# Antibody mutations at the Peptidase B interface

Target, Peptidase B from Enterobacterales: MTTETMQITLSHQPADARWGEKALLSTNNDGITIHLTGNGKLGAIQRAARKIDGQGIRQVTLAGEGWGLEQSWAFWQGFRGPKGQRSVEWPQLSADDRQELDRRLKIVDWVRDTINMPAEDLGPEQLRPAPLT

Starting antibody Fv, heavy and light variable domains: VH: EVQLVESGGGLVKPGGSLKLSCAASGFTIINQNMSWVRQTPEKRLELVAHIGYNGDSTYYPDTVKGRFTISRDNAKNTLYLQMSSLKSEDTAMYYCTRSDFLMFTPDYWGQGTTLTVSS VL: DIVMTQSHKFMSTSVGDRVSITCKASQDIEVDLAWYQQRPGQSPKLLIYSASVRHTGVPDRFTGSGSGTDFTFTISSVQAEDLAVYYCQQSEDEAYTFGGGTKLEIK

The two are predicted to dock like this:
């Protein structure tokens, strides 16, 4: 296991010409950029996350500007797979938004996803990280 | 200059096994999506094996699943295709291909190596 | 699997003509579509990706268009060296598939 997760950022600018200016995704030394230049930006995030999952990437950080509740949820819907563990380092969300995200994660995912959440992010009663093993 | 050079093709009887190699030069296969694509005598192109950029993800169509295994050796900059339980319908030209990270569009193709499965 | 259909197996044309080759996907693939040229005795060569973006070094006479399920590849002024089989390929994910090919014959 390397020391870093894959950094995923959002941009409203087109990708470099190498990728095509309508390209959904591009890469640089810092990670992967999702380019939100068309209509249906939440759908674009979901499609991007599915492609990222298809590469075999299992650990990501949602970094930079633009990651609100709905954007983070759209990413998860594309990134979650039928099997195997996924790890997402969520952006800084308001307490209300983080609580709502956690509710959504529990409703649609029967796998234990609590290992991706720091204990202080779970309202007044903190959940412990996954068992040490 | 980017080059992919396949080797290891030949004539094999049904039920036999063969291992193909693809030597890459001009780039490193680390962080690249690599695939084997075959072209049948009828000139149809078929993906037969895909390995993701770090080796954690593989894909095989049902026609070869369980019989073919793609692997890579990053230190040797070489891609492999181990084939077993070969059938006459596996007769084809086998191409090694490369796609950029996050891309599923083979942008470089080797010259190919021919497999003939015949009794 | 996503089935890619090229309805014309053969097309005949003359140098200088405009020719278009079509490709249909069995489901919506947005713009995840590539076109390849395979000249006699050669391996396939990527010409167009993302439905309309020319790969490096590809002449301007080659263009691609379309989205969703219907795609078109056009050669605006055919040259003698364009004698080849042209394949479309859906690039949605690692389980990518090719069309059956369209052989362009030059008179």
């Amino acid at each position: 296991m390397t020391t870093e997760t894959m950094q995923i950022t959002l941009s409203h600018q087109p990708a470099d010409a190498r990728w095509g200016e309508k390209a959904l995704l591009s890469t640089n030394n810092d990670g992967i950029t999702i380019h939100l230049t068309g209509n249906g930006k939440l759908g674009a995030i979901q499609r991007a996350a599915r492609k990222i999952d298809g590469q075999g990437i299992r650990q990501v950080t949602l970094a930079g500007e633009g990651w609100g509740l709905e954007q983070s949820w759209a990413f998860w819907q594309g990134f979650r797979g039928p099997k195997g563990q996924r790890s997402v380092e969520w952006p800084q969300l308001s307490a209300d938004d983080r609580q709502e995200l956690d509710r959504r994660l529990k409703i649609v995912d029967w796998v234990r996803d609590t290992i991706n959440m720091p204990a202080e992010d779970l309202g007044p009663e903190q959940l412990r990280p996954a068992p040490l093993t | 200059e980017v080059q992919l050079v396949e080797s290891g093709g030949g004539l094999v009887k049904p039920g036999g096994s063969l291992k193909l190699s693809c030597a890459a030069s001009g780039f490193t296969i680390i962080n690249q999506n690599m695939s084997w694509v075959r072209q049948t005598p009828e000139k149809r192109l078929e993906l037969v094996a895909h390995i993701g950029y770090n080796g954690d993800s593989t894909y095989y169509p049902d026609t070869v699943k369980g019989r073919f295994t793609i692997s890579r050796d990053n230190a040797k900059n070489t891609l492999y295709l181990q084939m077993s339980s070969l059938k006459s319908e596996d007769t084809a030209m086998y191409y090694c291909t490369r796609s950029d990270f996050l891309m599923f569009t083979p942008d470089y193709w080797g010259q190919g190596t021919t497999l003939t499965v015949s009794s | 699997d996503i089935v890619m259909t090229q309805s014309h197996k053969f097309m005949s044309t003359s140098v200088g003509d405009r020719v278009s080759i079509t490709c249909k996907a069995s489901q919506d693939i947005e713009v995840d579509l590539a076109w390849y040229q395979q000249r006699p005795g050669q391996s396939p060569k990527l010409l167009i990706y993302s439905a309309s973006v020319r790969h490096t070094g590809v002449p301007d006479r080659f263009t691609g268009s379309g989205s969703g399920t219907d795609f078109t590849f056009t050669i605006s002024s055919v040259q003698a060296e364009d004698l080849a089989v042209y394949y479309c390929q859906q690039s949605e994910d690692e389980a990518y598939t090719f069309g059956g090919g369209t052989k362009l014959e030059i008179k």

The target's site includes a helical stretch from Arg47 to Gln55, the loop from Gly56 to Arg58, a patch around Trp19, and a strand surface formed by Met6, Leu25, Thr27 and Ile32. Numbering is sequential along each chain shown.

All structures and binding outcomes here are computed, and none has been measured. Each mutant is built on and compared with the current lead, initially the starting antibody.

## Heavy serine 57 to asparagine

Problem: Predict the consequence of heavy serine 57 to asparagine for target engagement.

Solution: Probably no change. In CDR-H2, Ser57 only grazes target Gly54, Gln55 and Gly56. Asparagine hydrogen-bonds to the Gly54 backbone, but this may merely replace a bond to water. The current lead stays.

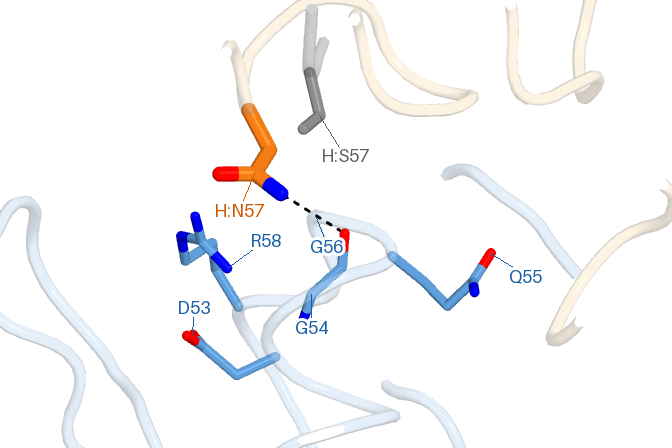
Heavy serine 57 to asparagine near target Gly54, Gln55 and Gly56, with the old side chain gray, the new one orange and target residues blue. The close-ups each come from a single predicted structure, whose polar contacts are dashed; the text counts only contacts that most of the models share.

## Light valine 53 to glutamate

Problem: Assume light valine 53 becomes glutamate. Is binding predicted to drop?

Solution: Yes, it is predicted to drop sharply. Val53 in CDR-L2 just brushes target Gly20, and the mutant cannot be placed reliably. Repulsion from nearby target Glu21 is a possible cause. Valine stays.

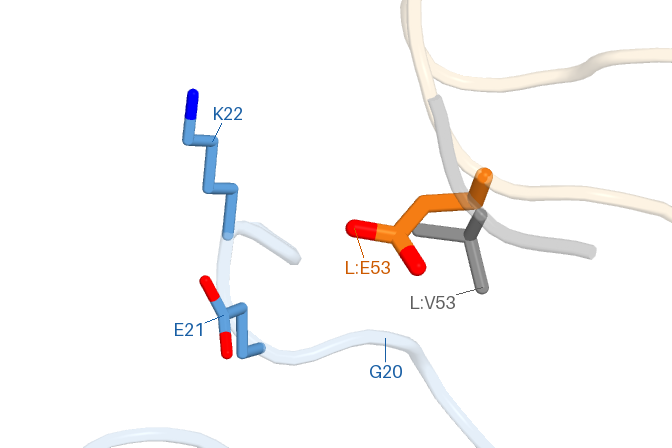
Light valine 53 to glutamate beside target Gly20, Glu21 and Lys22.

## Light serine 50 to leucine

Problem: Classify light serine 50 to leucine as likely affinity-enhancing, affinity-reducing or neutral.

Solution: Affinity-reducing, by prediction. Ser50 in CDR-L2 lightly touches target Trp19, while the mutant has no dependable bound arrangement. The spot may suit only a small polar residue. Serine stays.

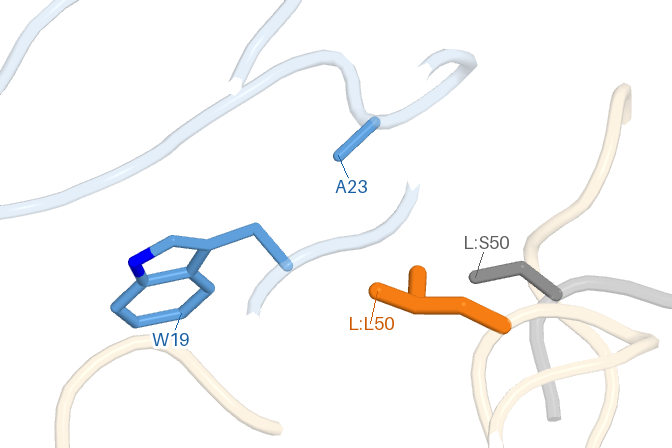
Light serine 50 to leucine near target Trp19 and Ala23.

## Heavy phenylalanine 101 to leucine

Problem: True or false: heavy phenylalanine 101 to leucine is predicted to bind less tightly than the current lead.

Solution: True, it is predicted to bind far less tightly. Phe101 in CDR-H3 rests against target Met6, Thr27, Ile32 and Ile57, whereas the mutant's placement is uncertain. Leucine is also hydrophobic but presumably lacks the ring's reach and flat face. Phenylalanine stays.

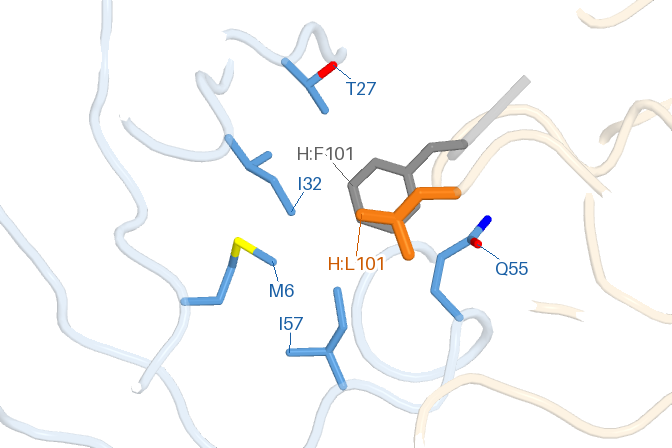
Heavy phenylalanine 101 to leucine among target Met6, Thr27, Ile32 and Ile57.

## Heavy glycine 52 to alanine

Problem: Is predicted binding gained or reduced with heavy glycine 52 to alanine?

Solution: Neither; it is about unchanged. Gly52 in CDR-H2 makes no lasting target contact, and alanine only skims target Gln55, apparently too little to matter. Glycine stays.

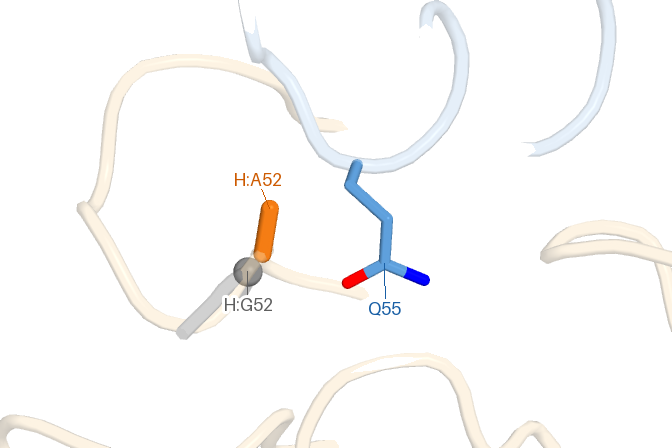
Heavy glycine 52 to alanine beside target Gln55.

## Heavy phenylalanine 101 to serine

Problem: Predict how heavy phenylalanine 101 to serine affects target engagement.

Solution: Probably weaker engagement. Serine removes the ring covering the target's hydrophobic patch, and no trustworthy complex emerges. Both replacements suggest the ring matters, though the contacts do not explain why serine costs less than leucine. Phenylalanine stays.

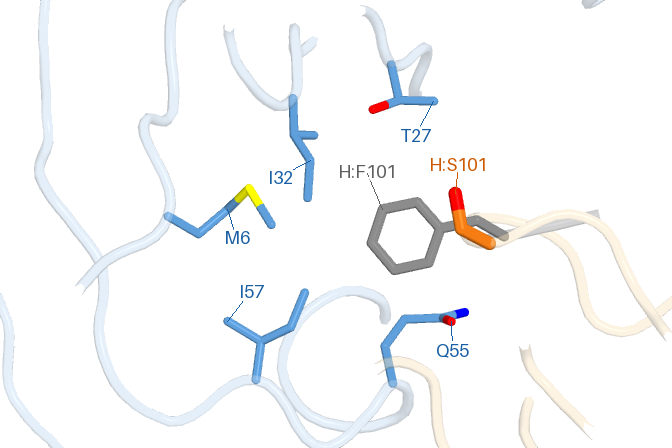
Heavy phenylalanine 101 to serine among target Met6, Thr27, Ile32 and Ile57.

## Light glutamate 30 to methionine

Problem: Assume light glutamate 30 becomes methionine. Is binding predicted to drop?

Solution: No, it is predicted to rise. Glu30 in CDR-L1 lies against target Arg47 and forms a salt bridge with it. Methionine keeps only the packing, but light Asp28 gains a backbone hydrogen bond to Arg47 and light Glu92 gains a salt bridge to it. Methionine may support the arginine's hydrocarbon stem while neighbors satisfy its charge. This mutant becomes the current lead.

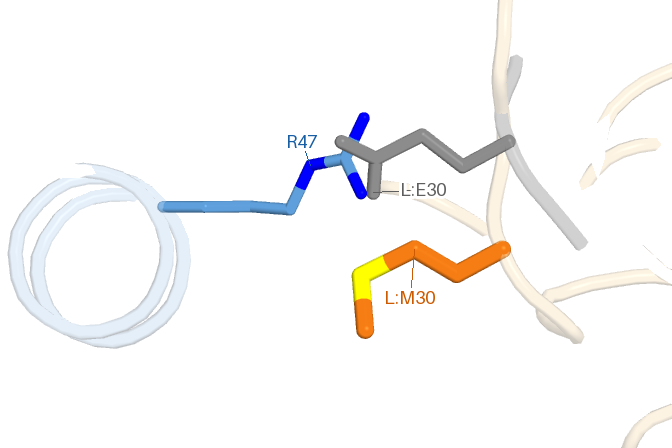
Light glutamate 30 to methionine beside target Arg47.

## Light aspartate 28 to valine

Problem: Classify the expected effect of light aspartate 28 to valine: affinity-enhancing, affinity-reducing or neutral.

Solution: Expected to be affinity-reducing. Asp28 in CDR-L1 makes a backbone hydrogen bond to target Arg47, while valine holds no steady contact. Light Met30 and Glu92 also lose Arg47, suggesting that the aspartate helps position it. Aspartate stays.

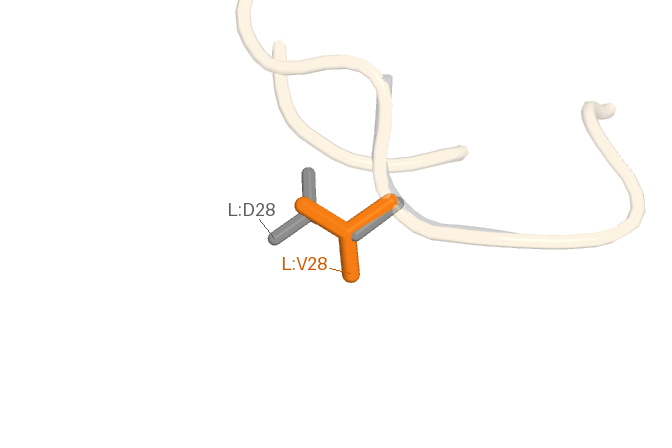
Light aspartate 28 to valine, with the old binder laid onto the new pose and no target residues drawn.

## Light glutamate 94 to tyrosine

Problem: True or false: light glutamate 94 to tyrosine is predicted to loosen binding.

Solution: False; predicted binding is roughly equal. This CDR-L3 position trades a salt bridge with target Arg50 for packing against target Gly54, and the effects seem to cancel. Glutamate stays.

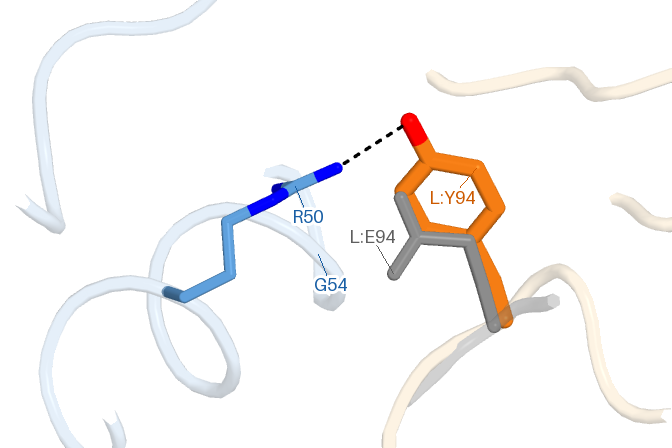
Light glutamate 94 to tyrosine near target Arg50 and Gly54.

## Heavy leucine 102 to isoleucine

Problem: Is predicted binding gained or reduced with heavy leucine 102 to isoleucine?

Solution: Gained. Leu102 in CDR-H3 packs against target Leu25, Thr27, Ile32 and Gln55, with a backbone hydrogen bond to Gln55. Isoleucine keeps all this and reaches target Trp19, while light Glu94 settles against target Gly54. Branching nearer the backbone may fit this hydrophobic surface better. This mutant becomes the current lead.

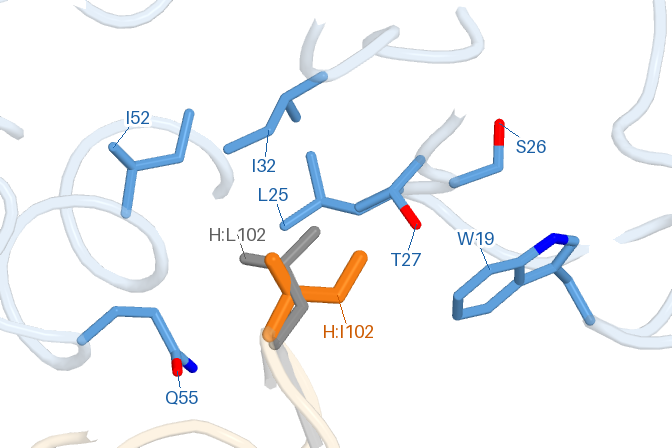
Heavy leucine 102 to isoleucine among target Trp19, Leu25, Thr27, Ile32 and Gln55.

## Light serine 50 to isoleucine

Problem: Predict the consequence of light serine 50 to isoleucine for target engagement.

Solution: Probably much weaker engagement. In the current lead, Ser50 hydrogen-bonds to the backbone of target Trp19. Isoleucine instead presses against target Trp19 and Ala23, and light Glu94 loses target Gly54. As with leucine, hydrophobic bulk seems a poor substitute for the small hydroxyl. Serine stays.

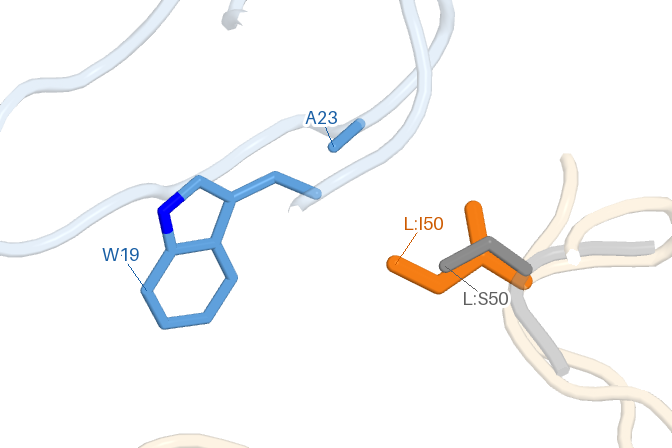
Light serine 50 to isoleucine near target Trp19 and Ala23.

## Light methionine 30 to glutamine, valine 53 to serine and glutamate 94 to leucine

Problem: Assume light methionine 30 becomes glutamine, valine 53 serine and glutamate 94 leucine. Is binding predicted to drop?

Solution: Yes, it is predicted to drop steeply. Beforehand, Met30 packs against target Arg47, Val53 grazes target Ala17 through Gly20, and Glu94 rests on target Gly54. The mutant cannot be placed with confidence, and no single mutation can be blamed. The current lead stays.

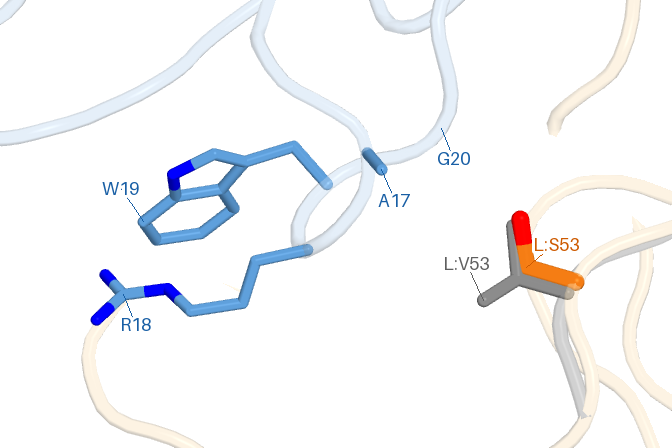
Light valine 53 to serine near target Ala17 through Gly20, with the mutant laid onto the earlier design's pose.

## Heavy asparagine 54 to proline

Problem: Classify heavy asparagine 54 to proline as likely affinity-enhancing, affinity-reducing or neutral.

Solution: Likely affinity-enhancing. Asn54 in CDR-H2 hydrogen-bonds to the backbone of target Gly56, whereas proline only brushes Gly56 and Ile57. Heavy Tyr53 exchanges packing on target Gln55 and Ile57 for a backbone hydrogen bond to Gln55. Heavy Phe101 gains Gln55, and heavy Ile102 swaps target Trp19 for Ile52. Proline may stiffen the loop in a favorable shape. This mutant becomes the current lead.

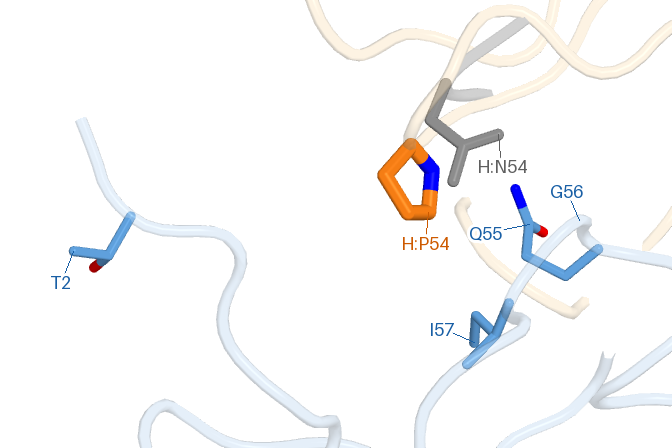
Heavy asparagine 54 to proline near target Gln55, Gly56 and Ile57.

## Heavy glycine 55 to aspartate

Problem: True or false: heavy glycine 55 to aspartate is predicted to bind less tightly than the current lead.

Solution: False; predicted binding is about the same. Gly55 in CDR-H2 has no stable target contact. Aspartate packs against target Gly56 and Arg58 and forms a salt bridge with Arg58, while heavy Tyr53 gains a backbone-to-backbone bond with target Gln55. The cost of shedding water may offset these gains. Glycine stays for now.

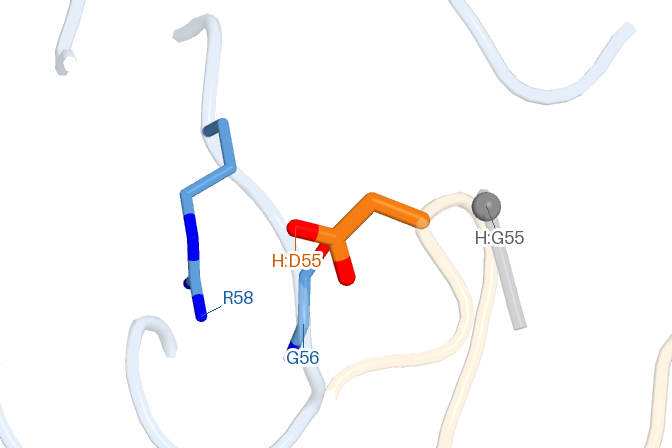
Heavy glycine 55 to aspartate beside target Gly56 and Arg58.

## Heavy asparagine 33 to leucine

Problem: Is predicted binding gained or reduced with heavy asparagine 33 to leucine?

Solution: Reduced. In CDR-H1, a hydrogen bond to target Gln55 gives way to packing. Heavy Tyr53 alters its bonding to Gln55, heavy Phe101 loses Gln55, and light Asp28 loses a salt bridge with target Arg47. These losses seem to outweigh contacts regained by heavy Asp100 with target Arg18 and heavy Ile102 with target Trp19. The mutation is not kept.

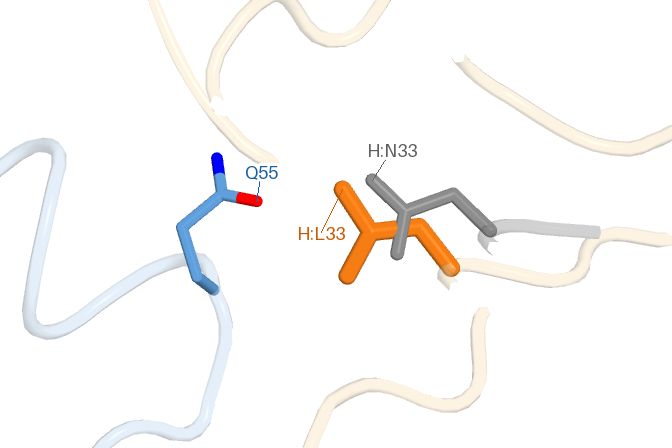
Heavy asparagine 33 to leucine beside target Gln55.

## Heavy isoleucine 30 to serine, asparagine 33 to leucine and glycine 55 to aspartate

Problem: Predict target engagement when heavy isoleucine 30 to serine, asparagine 33 to leucine and glycine 55 to aspartate are combined.

Solution: Probably stronger engagement. Position 30 in CDR-H1 makes no steady target contact before or after. Leu33 again replaces a hydrogen bond to target Gln55 with packing. Asp55 packs against target Gly56 and Arg58, forms a salt bridge with Arg58 and now bonds backbone to backbone with Gly56, as heavy Tyr53 does with Gln55.

Alone, Leu33 is unfavorable and Asp55 neutral, while Ser30 is untested. The mutations may cooperate, but none earns individual credit. This mutant becomes the current lead.

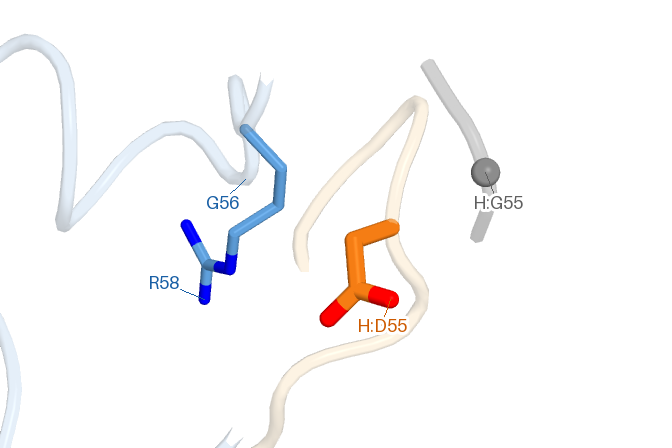
Heavy glycine 55 to aspartate, within the combined mutant, beside target Gly56 and Arg58.

## The final design

The best design overall carries heavy Ser30, Leu33, Pro54, Asp55 and Ile102, plus light Met30. Its interface is modelled confidently, and its predicted binding far exceeds the starting antibody's.

Final sequence: VH: EVQLVESGGGLVKPGGSLKLSCAASGFTISNQLMSWVRQTPEKRLELVAHIGYPDDSTYYPDTVKGRFTISRDNAKNTLYLQMSSLKSEDTAMYYCTRSDFIMFTPDYWGQGTTLTVSS VL: DIVMTQSHKFMSTSVGDRVSITCKASQDIMVDLAWYQQRPGQSPKLLIYSASVRHTGVPDRFTGSGSGTDFTFTISSVQAEDLAVYYCQQSEDEAYTFGGGTKLEIK

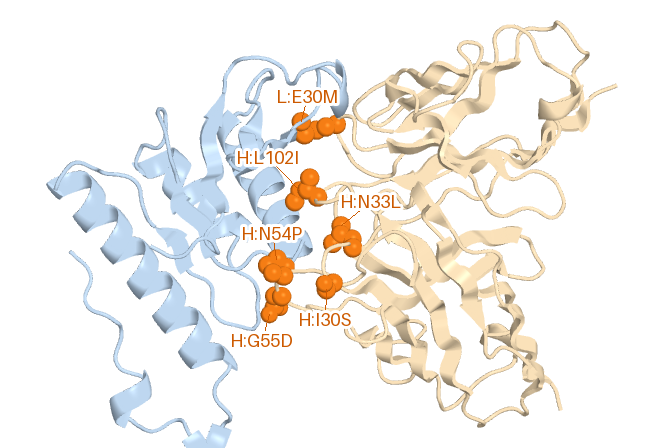
The final complex, with the target pale blue, the binder pale orange and side chains that differ from the start as orange spheres.

## What this target wants

The predictions favor a hydrophobic CDR-H3 around target Gln55, with an aromatic ring at heavy 101 against target Thr27, Ile32 and Ile57, and isoleucine at heavy 102 against target Leu25 and Ile52. In CDR-H2, they favor proline at heavy 54, flanked by backbone bonds to target Gln55 and Gly56. Heavy Leu33 and Asp55 improve the design only in combination with Ser30.

On the light chain, they favor acidic partners for the target's basic helix, with Asp28 at Arg47 and Asp32 at Lys51, but methionine at position 30. Light 94 tolerates glutamate or tyrosine, and light 50 suits a small hydroxyl facing the target's Trp19 backbone.

The predictions argue against removing the ring at heavy 101 or the aspartate at light 28, placing a bulky hydrophobe at light 50, or putting glutamate at light 53.